An isoleucine on a strand of the target, an AMIN domain-containing protein, lies beneath three residues of the starting minibinder's second helix. Around it spreads a largely nonpolar surface bordered by charged side chains. Every structure and every change in binding described here is computed, not measured.

Target: MHIRITCRRLLLFGLTALLLCTLGMAPHPSSEVHLWELLSAPSSPDQPQITRQPWVIRAQKIRLHQTILDMLRDPKLPVPSGIILDLTSDTSHEMVIDSKTPGALSTTIIQGHAQKVADSDIILVIKDRSIAGTIRMDTRVFRIQSTGDNEHLLVEINPEKLPPD

Starting binder (77 residues), the first template: MARRRPVRFDVRSVRNTRDDEPLFALRAIVGGNDAETVVRNVRALFMGRARIELSDDGRTLTVTTRNSTYVFEAEEA

Backbone model:
Amino acid sequence: MHIRITCRRLLLFGLTALLLCTLGMAPHPSSEVHLWELLSAPSSPDQPQITRQPWVIRAQKIRLHQTILDMLRDPKLPVPSGIILDLTSDTSHEMVIDSKTPGALSTTIIQGHAQKVADSDIILVIKDRSIAGTIRMDTRVFRIQSTGDNEHLLVEINPEKLPPD
Amino acid sequence: MARRRPVRFDVRSVRNTRDDEPLFALRAIVGGNDAETVVRNVRALFMGRARIELSDDGRTLTVTTRNSTYVFEAEEA
Repeated sequence: MHIRITCRRLLLFGLTALLLCTLGMAPHPSSEVHLWELLSAPSSPDQPQITRQPWVIRAQKIRLHQTILDMLRDPKLPVPSGIILDLTSDTSHEMVIDSKTPGALSTTIIQGHAQKVADSDIILVIKDRSIAGTIRMDTRVFRIQSTGDNEHLLVEINPEKLPPD
Repeated sequence: MARRRPVRFDVRSVRNTRDDEPLFALRAIVGGNDAETVVRNVRALFMGRARIELSDDGRTLTVTTRNSTYVFEAEEA
């Protein structure tokens, strides 16, 4: 038992040493990378007027992780794998990026889908430190919009309540 | 049969009642890409609820949503 444990510890030490040696130079073996964090106090009366519209199911302030946004925005940087979108306090999905293209107005366009959600579609338009976009997961729809001062609002929408023409 | 080419569009007119944020994102995604990419991205932006029409001469792109009509005009690069 001890000799086998020693061999397993040597393998674990080897893997650990390899991981430590490559932490600054190679992909991490466990990477949960969140594009934003949900802020804990969204129900303030200071919420933007958009939160009062009949098509709004919920709205929550988010804070973008700017280092991740920079990697998505820069066409020369690799896209990190395992980007997590936190949609509600108990709902998160990994984004799979299908394309990254330059857009007009000095923007970057990220188009993708949610891993393990067969009927999903994600589009994010990145400009400087801000994003705008639409995230659809089966029948649920979320929009991201800037509220100024480097703040963003993640809004869940009931599309059946959008006003008619 | 006309050959496809990237076309840069910019806004010509907007009738919009409630969607200020989508206009910026829409302007960003209609520029600088081929038509197939633009159509895919516009459909994603509007949850599959947009009608997208490119004029026969390729100079006018019209995006019609439930409550808005966006008209874009091709620019010479």

## Design 1

Does M47->I tend to improve or spoil binding?

Prediction: It tends to spoil it. The binder's loop methionine rests against target V141, while the branched isoleucine also reaches T134, R143, I157 and L162. These broader contacts do not explain the loss, and the template stands.

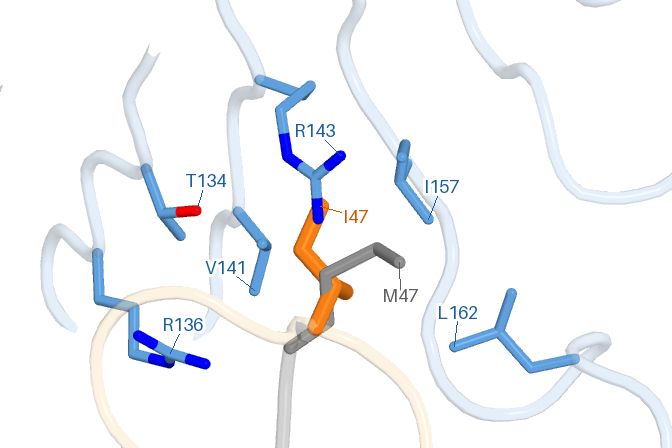
M47->I near target T134, V141, R143 and I157, with the old side chain gray, the new one orange and target residues blue. The close-ups each come from a single predicted structure, whose polar contacts are dashed; the text goes by what most predictions agree on, which may be fewer bonds.

## Design 2

With E21->N, N33->L and N67->P, is binding stronger or weaker?

Prediction: Much weaker. In helix 1, N21 gains a hydrogen bond to target R143. In the loops, nonpolar L33 cannot keep asparagine's bond to the target's P102 backbone, and P67 makes no lasting contact. Binder F24 also leaves target L105 and T107. No single substitution can be blamed.

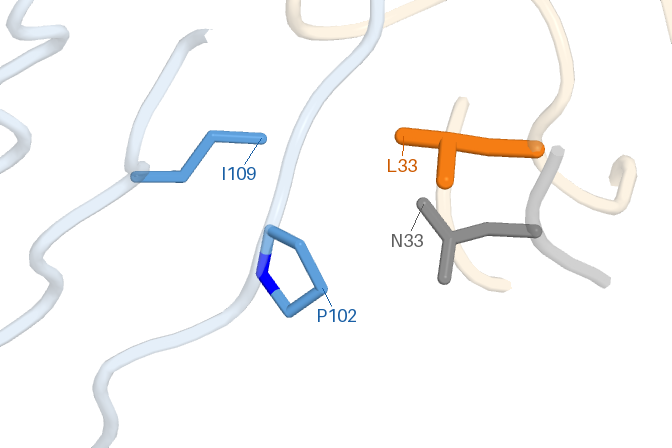
N33->L beside target P102 and I109.

## Design 3

Should P22->L be considered a gain-of-binding variant?

Prediction: Yes, it gains binding. Proline in helix 1 only grazes target R143, whereas leucine lies against it. Binder I29 adds contacts with target I123 and V125, and binder L45 bonds to R143 through its backbone, suggesting that both helices seat better. This becomes the template.

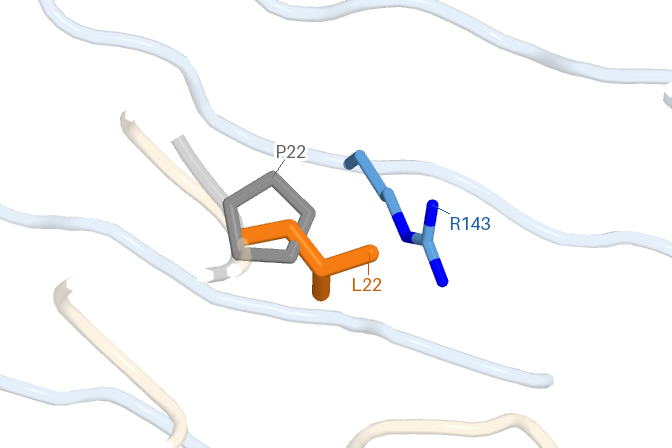
P22->L beside target R143.

## Design 4

How would binding shift if the binder took on N33->Q, A44->R and S68->R?

Prediction: It would likely weaken sharply. In helix 2, R44 adds a salt bridge with target D121 and a hydrogen bond to Q111. However, loop positions 33 and 68 lose their bonds to target P102 and D165, and the binder shifts, perhaps to accommodate the longer side chains.

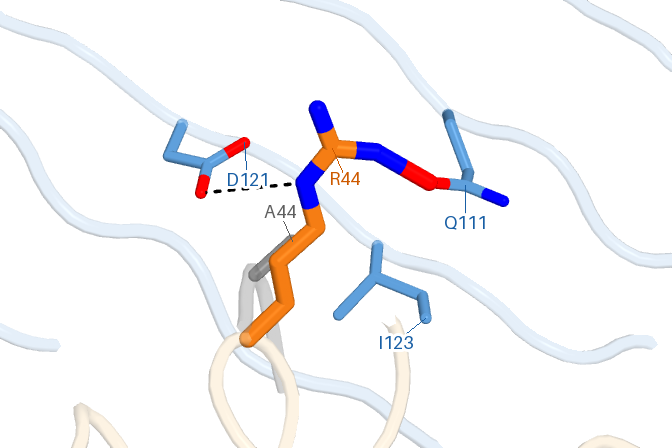
A44->R beside target Q111, D121 and I123.

## Design 5

Does N41->R weaken binding?

Prediction: Yes, it does. Arginine in helix 2 keeps asparagine's contact with target I123, reaches I109 and hydrogen-bonds to T101. Elsewhere, binder N33 and R66 lose bonds to target P102 and D165, which may outweigh those gains on this template.

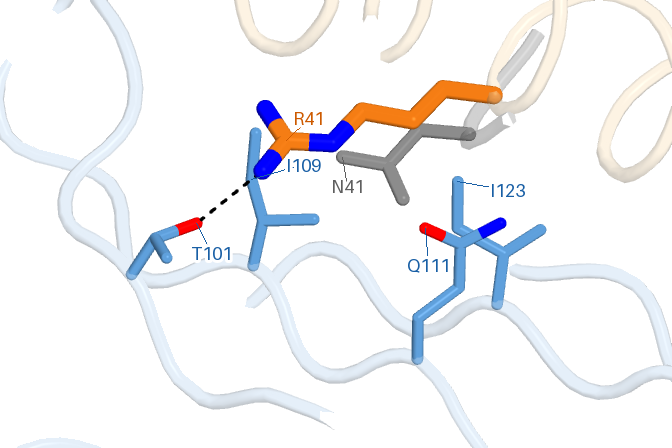
N41->R among target T101, I109, Q111 and I123.

## Design 6

Do L22->N, R49->L and R66->S together tend to improve or spoil binding?

Prediction: They tend to spoil it. N22 only brushes target R143, where leucine fitted closely. In the loops, L49 gives up the salt bridge with target E160, and S66 trades bonds to E160 and D165 for contact with P163. Removing two positive charges near this acidic tail may contribute.

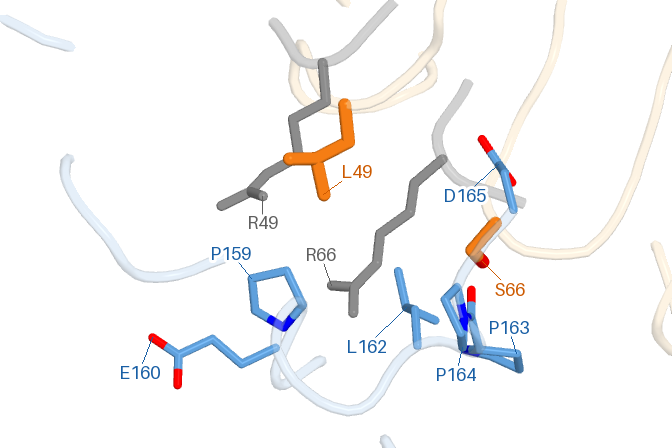
R66->S and R49->L near target P159, E160, P163 and D165.

## Design 7

With D19->M, A28->N and R66->H, is binding stronger or weaker?

Prediction: Far weaker. Loop residue M19 finds no steady partner, and H66 loses arginine's bonds to target E160 and D165. In helix 1, N28 keeps its backbone bond to target A104 and reaches V125, but binder F24 and R27 leave target L105. Extra bulk at 28 may displace them, though its effect is not isolated.

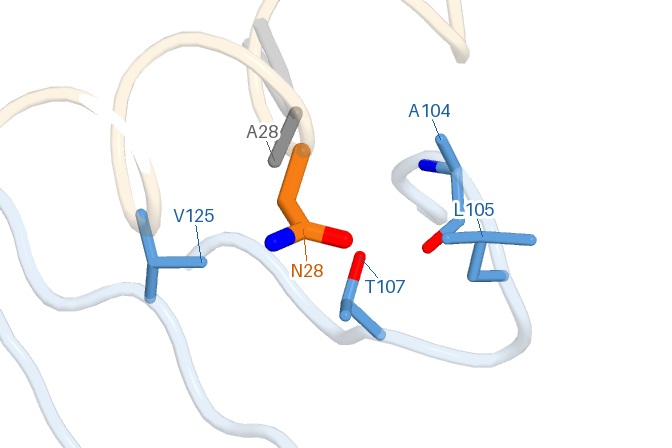
A28->N among target A104, L105, T107 and V125.

## Design 8

Should the combination of F24->Y, A28->V and R66->K be considered a gain-of-binding variant?

Prediction: No, it loses binding heavily. In the template, F24 and A28 both lie against target T107, and R66 bonds to the target's tail. A hydroxyl and a branched side chain might crowd helix 1's interface, but the variant cannot be placed reliably, so its contacts are unknown.

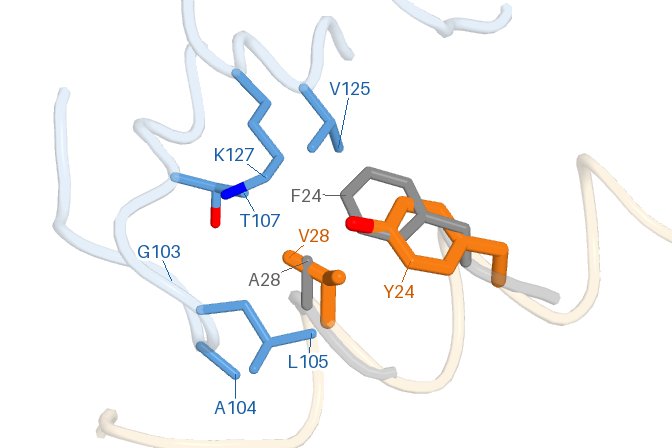
A28->V and F24->Y with target A104, L105, T107 and K127.

## Design 9

How would binding shift if the binder took on N67->S?

Prediction: It would likely weaken. The loop asparagine lies along target P163 and P164 and makes a backbone bond to D165. The shorter serine holds none of these here, and binder R40 loses target Q111. The cost may depend on how the surrounding residues settle.

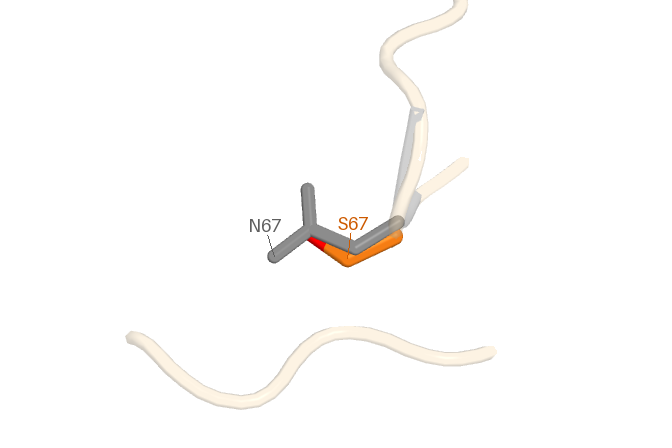
N67->S, with no target residue near enough to draw.

## Design 10

Do T17->L, M47->I and N67->S together weaken binding?

Prediction: No, they strengthen it. I47 keeps methionine's contacts with target V141 and P159 and adds R136, while S67 retains P163. Loop position 17 has no steady contact before or after. M47->I and N67->S each lower predicted binding alone, and the contacts do not explain the reversal. All three substitutions enter the template.

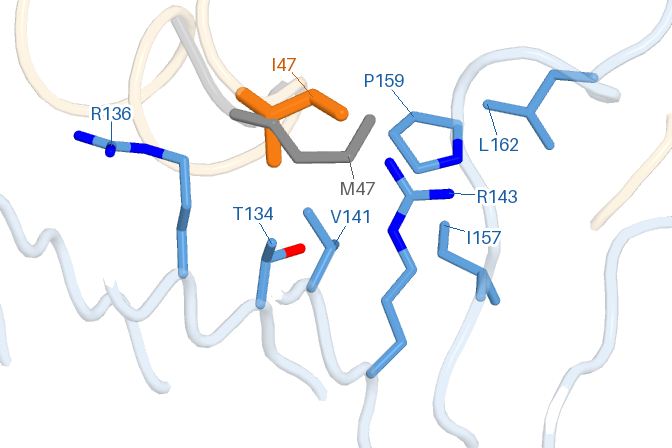
M47->I among target R136, V141, I157 and P159.

## Design 11

Do P6->K, I29->V and F46->I together tend to improve or spoil binding?

Prediction: They tend to improve it. Loop position 6 stays out of contact, and the smaller V29 in helix 1 keeps target I109 but releases I123 and V125. Where F46 only skimmed target R143, loop residue I46 makes a backbone bond to R136, as does binder A44. Binder D19 gains a salt bridge with R143. These polar links may outweigh the lost packing, and all three substitutions are carried forward.

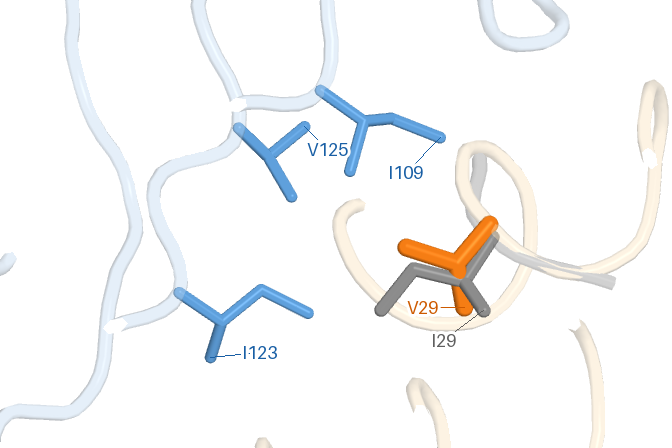
I29->V beside target I109, I123 and V125.

## Design 12

With A25->M, is binding stronger or weaker?

Prediction: Neither; about equal. Alanine in helix 1 hardly reaches target V125 and A132, while methionine covers both and G133. The cost of immobilizing a flexible side chain may cancel the added burial. The template keeps alanine.

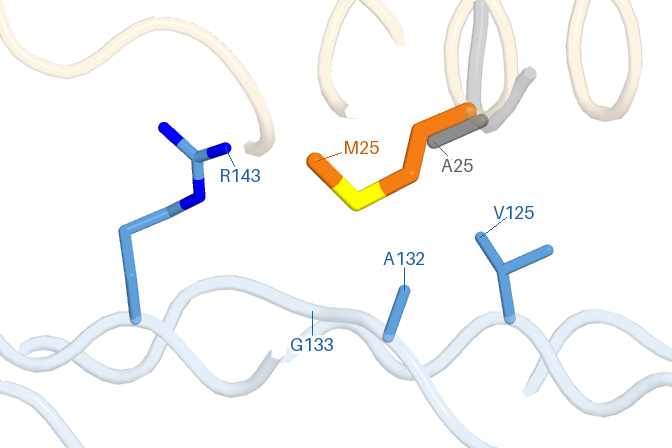
A25->M near target V125, A132, G133 and R143.

## Design 13

Should the combination of D19->Y, E21->R and L45->H be considered a gain-of-binding variant?

Prediction: No, it loses a great deal of binding. Tyrosine cannot keep D19's salt bridge with target R143, arginine reverses the charge beside target Q145, and histidine replaces a nonpolar helix 2 side chain over target I123. Any of these could matter, but no dependable model of the complex emerges.

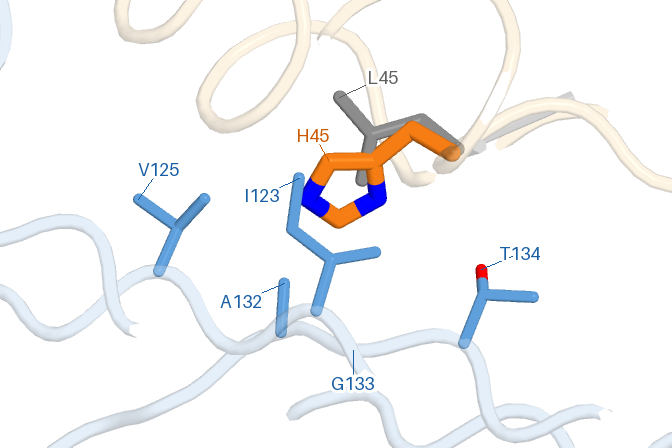
L45->H with target I123, V125 and T134.

## Design 14

How would binding shift if the binder took on I47->N?

Prediction: It would likely weaken greatly. Isoleucine nestles among target T134, V141, R143 and I157, and asparagine keeps only the first two. Binder A44 and I46 also lose their backbone bonds to target R136. A polar amide probably suits this greasy patch poorly and unsettles the loop.

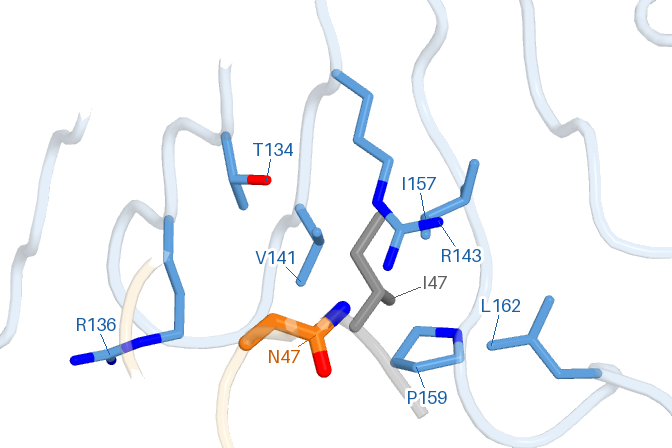
I47->N among target T134, R136, V141, R143 and I157.

## Design 15

Do F24->W, L45->H and R49->E together weaken binding?

Prediction: Yes, they do. The larger W24 exchanges target L105 and T107 for V125 and A132. H45 stays on target I123 but loses the backbone bond to T134, and E49 drops a faint contact with target D165, perhaps through charge repulsion. Their separate effects are unresolved.

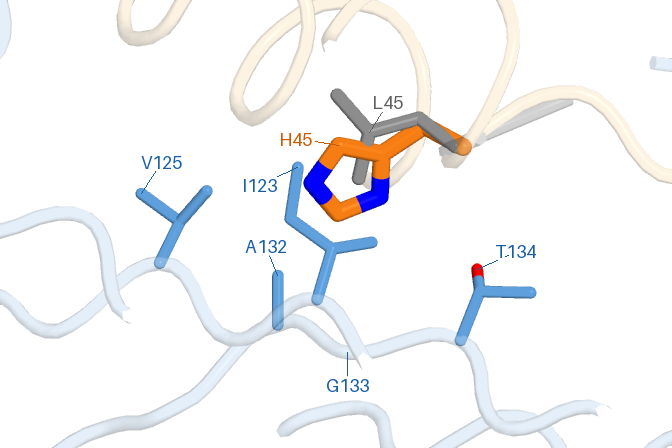
L45->H among target I123, V125, G133 and T134.

## Design 16

On the present template, does N41->R tend to improve or spoil binding?

Prediction: It seems to do neither. Arginine keeps target I123, adds I109 and hydrogen-bonds to T101 and Q111. Unlike in design 5, nothing is lost elsewhere, which may be why it is tolerated. The template keeps asparagine.

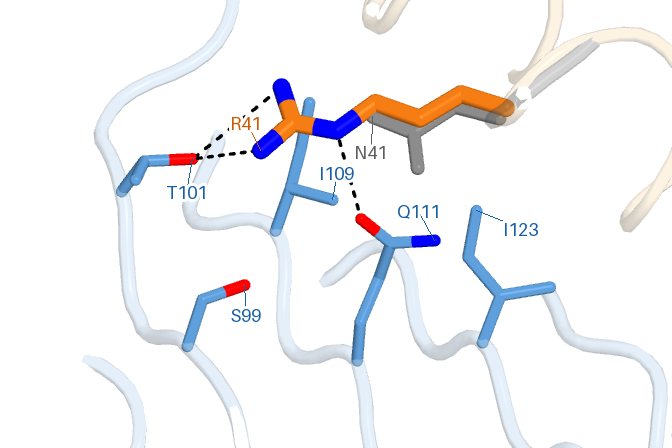
N41->R near target T101, I109, Q111 and I123.

## Design 17

With G31->A, N33->Q and I46->F, is binding stronger or weaker?

Prediction: Much weaker. Loop positions 31 and 33 only skim the target before and after. Restoring phenylalanine at 46 accompanies loss of the backbone bond to target R136, and binder F24 slips off target L105 and T107. Either loss could contribute.

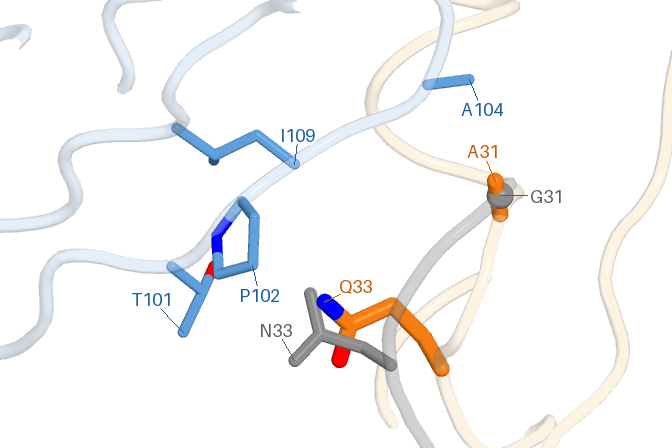
N33->Q and G31->A near target T101, P102, A104 and I109.

## What the predictions favor

Design 11 is the best overall, with predicted binding far better than the start. It carries P6->K, T17->L, P22->L, I29->V, F46->I, M47->I and N67->S.

Final binder: MARRRKVRFDVRSVRNLRDDELLFALRAVVGGNDAETVVRNVRALIIGRARIELSDDGRTLTVTTRSSTYVFEAEEA

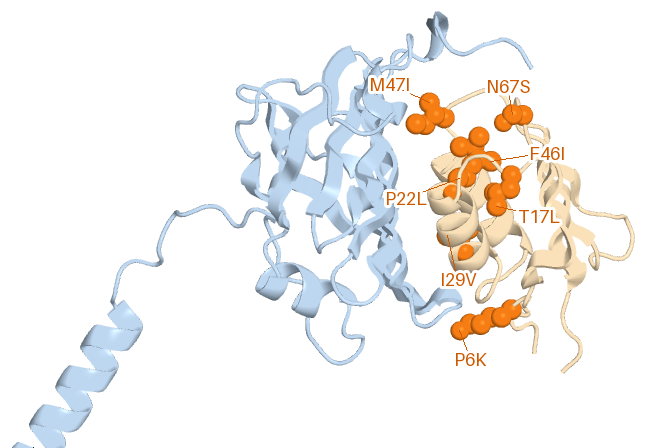
The final complex, with the target pale blue, the binder pale orange and side chains that differ from the start as orange spheres.

The predictions favor two helices and a loop covering the target's nonpolar strands. In helix 1, they favor phenylalanine at 24 against target L105, T107 and K127, a small alanine at 28 whose backbone bonds to A104, and an aliphatic residue at 29 over I109. In helix 2, N41, a small A44 and a nonpolar L45 surround target I123.

The backbone of binder residues 44 to 46 bonds to target T134 and R136, and an acidic residue at 19 pairs with target R143. The clearest side-chain preference is for a hydrophobic residue at 47, facing target V141 and I157, although isoleucine's advantage over methionine depends on context.

The predictions disfavor a polar residue at 47 and, less certainly because the substitutions come in groups, extra bulk at 24, 28 or 44 and histidine at 45. Longer side chains at 25 or 41 add contacts without improving predicted binding, so a new contact is best judged alongside what happens across the rest of the interface.